The target is an HTH cro/C1-type domain-containing protein from a Phycisphaerales bacterium.

Target sequence: MTVSEQLRKAIEDCGLSRFELAKRSGVAESVLSRFVVSGRELRSGNLDQLCKTLGLRLAPAKPAKRGKGQ

Starting nanobody, numbered sequentially along the chain: QVQLVESGGGLVQPGGSLRLSCAASGIISSINLGGWYRQAPGKQRELVARSWADGDLEYADSVKGRFTISRDNDKSTVYLQMNSLKPEDTAVYYCNILAYYRDNGLIVASWGQGTQVTVSS

Folding the sequences together gives this model.
């Protein structure tokens, strides 16, 4: 799953309404709706505000096992 | 899909206390957001209490001063201490958690299946 797909699913599945998330994050409700429902991209500033509100930070990906050669 | 284990519901007299727990230990690393919601028959689900990522606590007006949300990140558990219970607190109580999976670091949000709280004389 991409970062965007994970974030969309988290917003859909958490207990926050779009109104509550918009109010807390400062990201407009229409922007949230387009991101979650229509699959539109976020500007990085909106992404930053959403992650701050939800307490999300970048983490290193779990290393994949290295396959043999190419 | 993480399943949350809710416990602590039951039947209690008015003025009594209950402590609800919602645990996902072994599956998630820490809780970013934790919340308790309730739904009485014929009513919409409503927020009871929420613990924000920055530590801010939010309560419904009807429970302020009587209910306390807390969390223990080492145990991946959210609690709701309910004191001075009233018949109007009767509902199914659901927890919701936003967190990271322990094993792969992916984000997840999940609802518990609910625990019944009944306050009657």

All structures and outcomes described here are a model's predictions, and none has been measured.

Step 1 is L33I/W52Y/A53Y. Against the starting design, it is predicted to give a better binder, and it becomes the reference, the design that further substitutions build on. In CDR1, I33 keeps the contact with target L54 and adds target L16. In CDR2, Y52 retains target R24 but gives up the tryptophan's contacts with L16 and T53. Where alanine hardly reached the target, Y53 lies against L54 and G55 and hydrogen-bonds to the K52 backbone. Binder R50 gains a hydrogen bond to the target G15 backbone, while binder D54 loses its salt bridge to R24. Broader coverage around target L54 plausibly explains the gain.

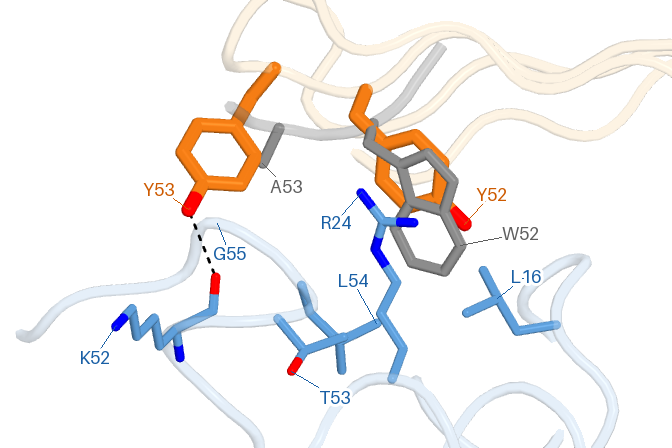
A53Y and W52Y near target L16, R24 and K52 to G55, with old side chains gray, new ones orange and target residues blue. The close-ups each come from a single predicted structure, whose polar contacts are dashed; the text follows the consensus of the predictions, so the two can differ.

Step 2 is L106F/I107P, in CDR3. I'd call it a predicted winner, and both substitutions join the reference. The larger F106 keeps the leucine's contact with target Q6 and extends to M1. P107 still rests against target Q6 and L56, although the backbone hydrogen bond to Q6 disappears. The extra aromatic surface, or a loop stiffened by proline, may outweigh that loss.

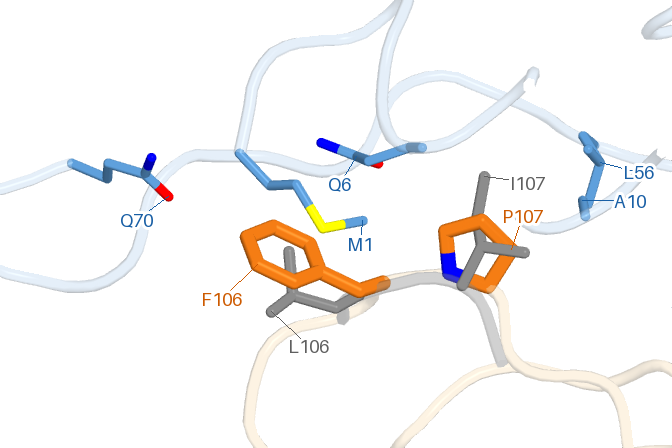
I107P and L106F with target M1, Q6, A10 and L56.

In step 3, the G105Y/F106I/S110D variant is predicted to bind more weakly than the reference, so it is set aside. Y105 makes real contact with target A59, which glycine only grazed, but I106 touches Q6 without reaching M1. Binder position 110 stays at the fringe of target D13, now carrying a like charge. Losing the ring or the glycine's flexibility could be the cost, as could charge repulsion.

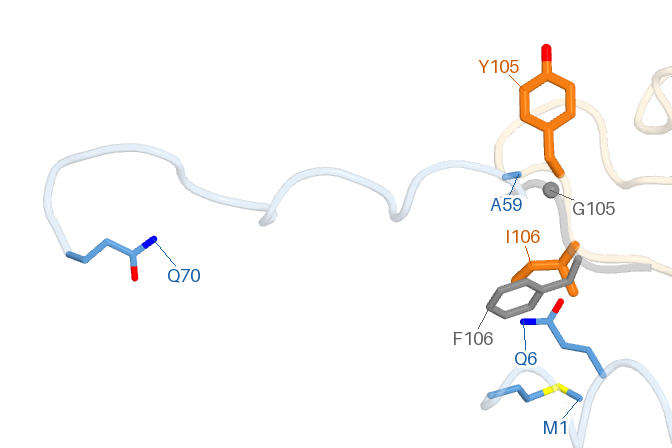
F106I and G105Y with target M1, Q6 and A59.

With step 4, Y52D/D54M/P107L, the binder likely ranks far below the reference. The model cannot place it reliably, so new contacts are unknown. Aspartate might seem a natural partner for target R24, but it removes the ring that lay against that arginine. Binder D54 had little contact to lose, while P107L replaces the rigid residue beside target Q6 and L56.

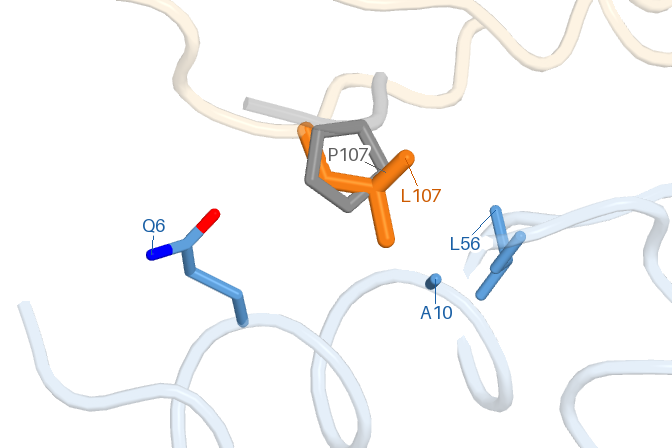
P107L with target Q6, A10 and L56.

In the calculations for step 5, L98Y/R102E/F106T weakens binding greatly and leaves no dependable pose. Binder L98 sat against target L54, where tyrosine may be too bulky. Threonine is much smaller than the F106 that spanned target M1 and Q6, and the charge reversal at 102 falls at the edge of the site, near target K62.

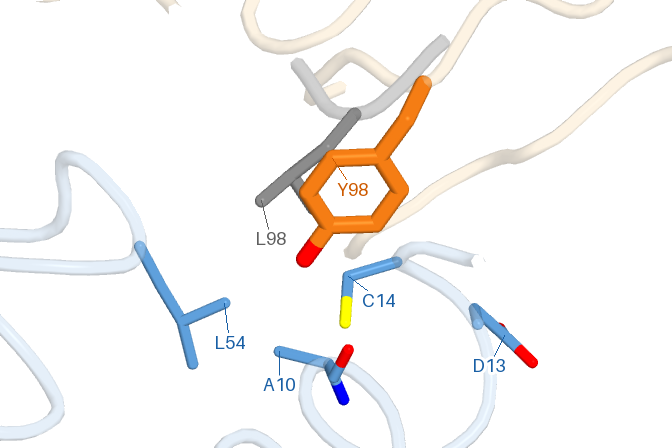
L98Y with target A10, D13, C14 and L54.

Step 6 is N32V/R50Y/F106Y. Against the reference, it is predicted to give a far poorer binder, with no settled orientation. Valine lacks the amide of binder N32, which hydrogen-bonded to the backbone of target L54 and G55. Binder R50 bonded to the target G15 backbone, lay along L16 and formed a salt bridge with E20, a combination neutral tyrosine cannot supply. F106Y, which only adds a hydroxyl, looks the mildest change.

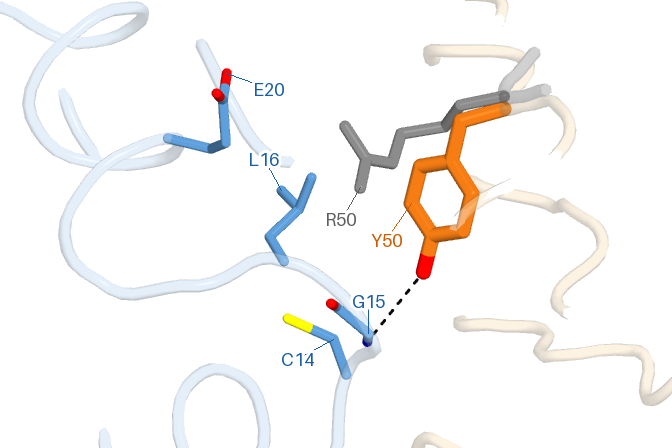
R50Y with target C14, G15, L16 and E20.

Step 7 is L98T/N104T/P107D, which I'd call a heavy loser in predicted binding. No reliable complex emerges. The binder trades L98, against target L54, for a smaller polar residue, and P107, against target Q6 and L56, for a charged one. Both seem poor matches for leucine side chains. Binder N104 was only skimming target K62.

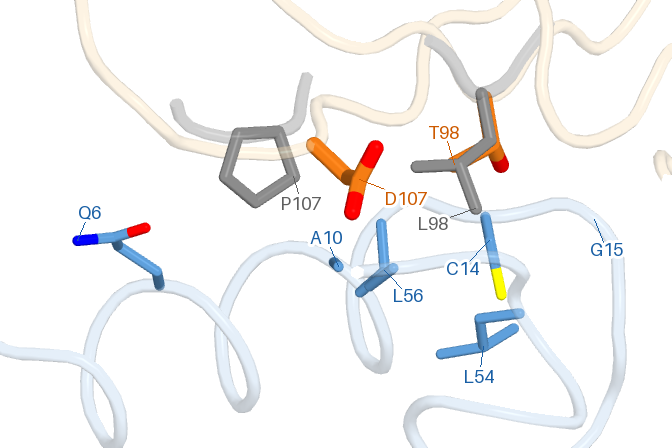
P107D and L98T laid onto the earlier design's pose, with target Q6, A10, C14, L54 and L56.

In step 8, the R50H/E58Y/F106Q variant is predicted to be a far weaker binder, and its placement is uncertain. Histidine is shorter than arginine and mostly uncharged, so it probably cannot keep the salt bridge to target E20. The binder also loses an acid on the outskirts of target R24 and the ring beside target M1 and Q6.

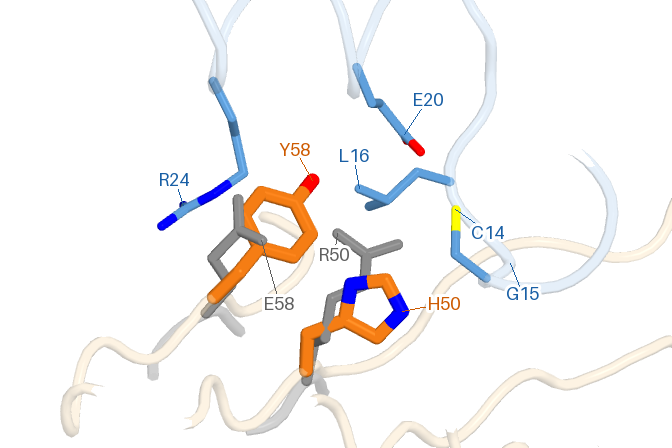
R50H and E58Y with target G15, L16, E20 and R24.

With step 9, N32T/Y52H/P107V, the binder likely ranks far below the reference. T32 keeps the hydrogen bond to the target L54 backbone but merely touches G55. H52 adds a hydrogen bond to target R24, and V107 restores the backbone bond to target Q6 while staying against L56. Binder D54 regains its salt bridge, and binder L98 reaches target A10 and L56. However, binder Y53 loses its hold on target K52 and L54, and binder N96 slips off C14. These losses may matter more: new hydrogen bonds do not guarantee a better interface.

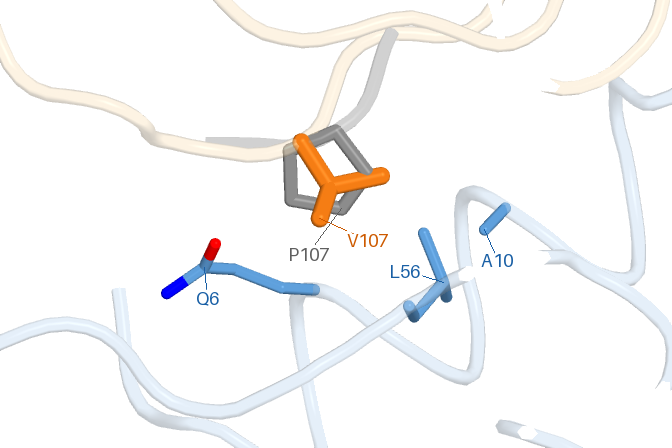
P107V with target Q6, A10 and L56.

Step 10, I33L/E58Y/R102Y, is computed to weaken binding sharply, leaving no trustworthy pose. It restores the binder's original L33, which touched target L54 but not L16. Binder E58 and R102 only brushed target R24 and K62, so the old contacts do not explain so large a drop.

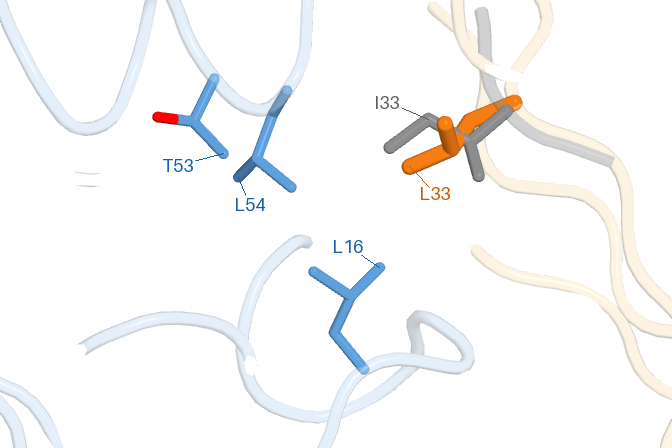
I33L laid onto the earlier design's pose, with target L16, T53 and L54.

Step 11 is N96F/Y100A. Against the reference, it is predicted to give a much poorer binder. F96 still touches target C14 and G15 but cannot make the asparagine's hydrogen bonds to the D13 and G15 backbone. A100 gives up the tyrosine's contact with target L56 and its bond to the R57 backbone. The pose shifts: CDR2 gains contacts with target L16 and R24, while binder I33 leaves L16 and L54 and binder Y37 no longer lies against G15. A bulky ring replacing a small polar anchor is a plausible cause.

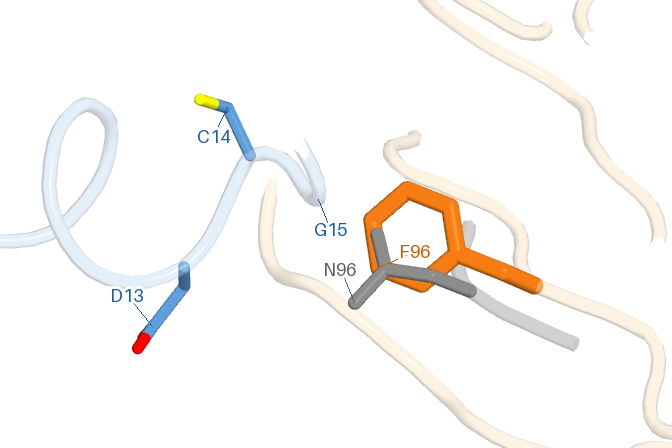
N96F with target D13, C14 and G15.

Step 12 is R50Q/G105E, and I'd call it a predicted loser by a wide margin. The model finds no convincing arrangement. Glutamine can donate hydrogen bonds, but it lacks the charge that paired binder R50 with target E20. G105E puts an acid in place of a flexible residue near target A59, so either change could contribute.

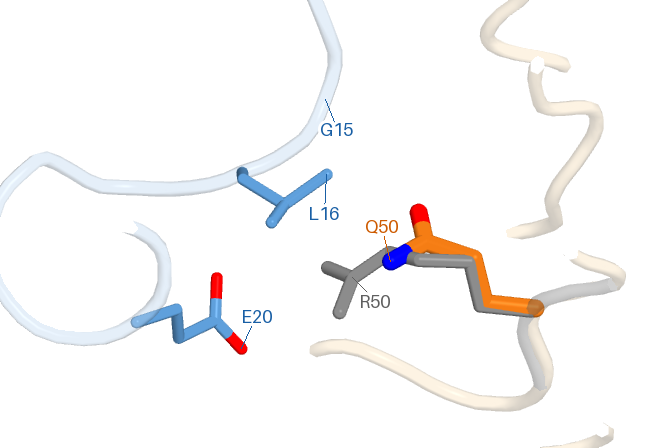
R50Q laid onto the earlier design's pose, with target G15, L16 and E20.

In step 13, the R50K/Y53T/L98M variant is expected to bind far more weakly, and its pose is unresolved. Lysine keeps the positive charge but may not bridge target G15 and E20 as arginine's broad guanidinium group does. Threonine removes the ring covering target K52, L54 and G55, and methionine reshapes another contact with L54. The step therefore cannot tell us whether charge alone suffices at binder position 50.

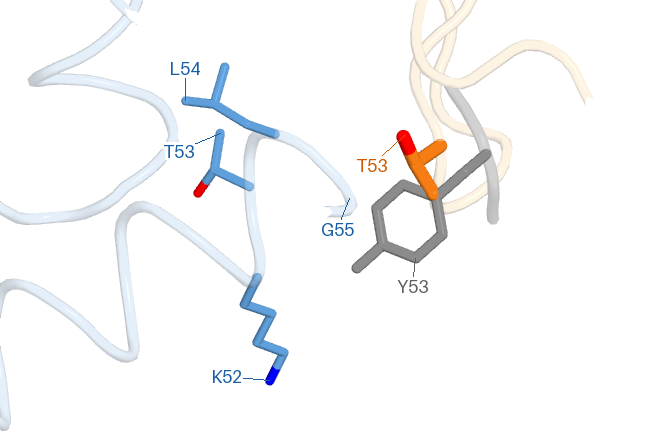
Y53T with target K52, T53, L54 and G55.

With step 14, Y53M/D103W, the binder likely ranks below the reference. M53 only grazes target G55, losing the tyrosine's bond to the K52 backbone and its contacts with K52 and L54. W103 finds no lasting partner, whereas the backbone of binder D103 bonded to target K62. Large side chains seem of little use unless they meet the surface.

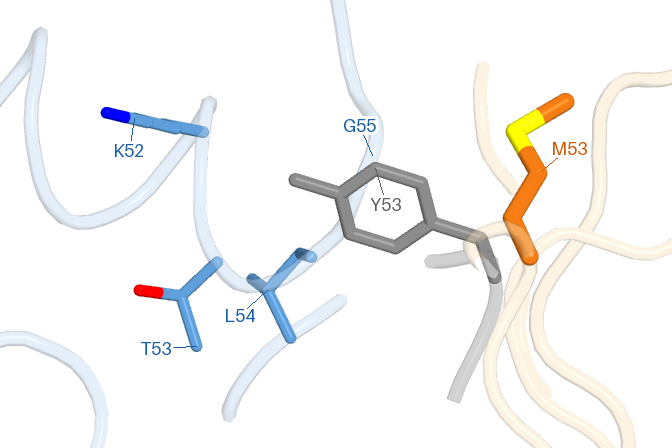
Y53M with target K52, T53, L54 and G55.

Step 15, Y52E/Y100S, is computed to weaken binding severely, with no credible docking. Serine removes the binder's ring beside target L56 and R57. As in step 4, an acid replaces the tyrosine against target R24, which suggests, without isolating the effect, that opposite charge is no substitute for that ring.

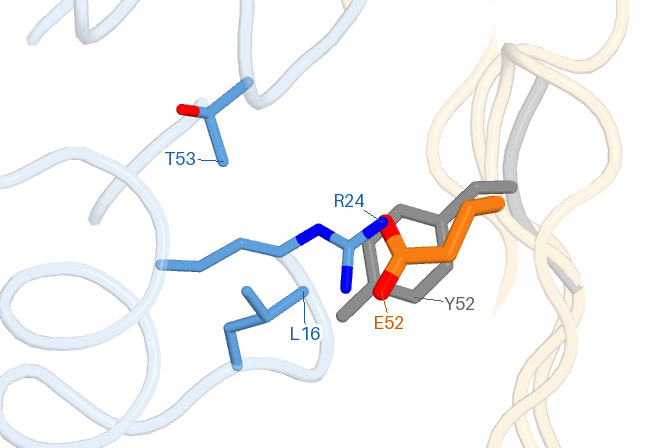
Y52E laid onto the earlier design's pose, with target L16, R24 and T53.

Step 16 is L57I/Y100I/N104T. Against the reference from step 2, it is predicted to give a better binder, and all three substitutions are kept. Binder position 57 makes no persistent contact before or after. I100 only brushes target L56 and loses the bond to the R57 backbone, while position 104 moves from skimming target K62 to skimming A59. Binder D56 gains contact with target R24. These contacts do not readily explain the gain, but they show that Y100 is dispensable in this setting.

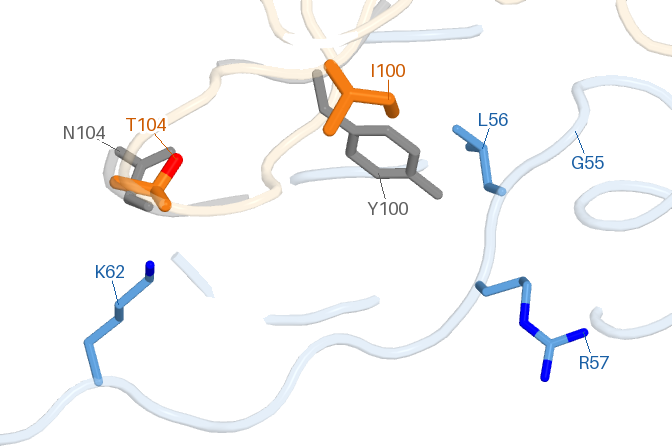
Y100I and N104T with target G55, L56, R57 and K62.

The best design overall combines steps 1, 2 and 16, carrying L33I/W52Y/A53Y/L57I/Y100I/N104T/L106F/I107P. It is predicted to bind far better than the start, with a confidently modelled interface.

Final sequence: QVQLVESGGGLVQPGGSLRLSCAASGIISSINIGGWYRQAPGKQRELVARSYYDGDIEYADSVKGRFTISRDNDKSTVYLQMNSLKPEDTAVYYCNILAIYRDTGFPVASWGQGTQVTVSS

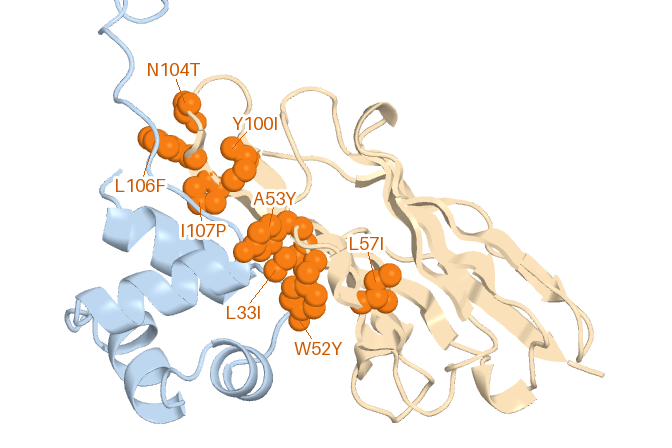
The whole final complex, with the target pale blue, the binder pale orange and side chains that differ from the start as orange spheres.

The predictions favor a binder that hydrogen-bonds to the target's exposed backbone and covers the leucines nearby. Binder N96, Y37 and R50 engage the backbone at target D13 and G15, with A109 and W111 lying alongside, while binder N32 and Y53 engage it at target K52, L54 and G55. Aliphatic I33 and L98 cover target L54, with I33 also reaching L16. Binder F106 and P107 present nonpolar rings to the patch formed by target Q6, A10 and L56. For the charged residues, the predictions favor arginine at binder position 50 opposite target E20, and tyrosine at 52 against target R24, with the acids D56 and E58 supplying salt bridges.

They disfavor designs that replace R50, put an acid at 52, remove the ring at 53, put a bulky residue in place of N96, or swap out L98, F106 or P107. Binder positions 57, 100 and 104 appear to have some latitude. Since every step changes several residues together, these preferences are inferences from combinations.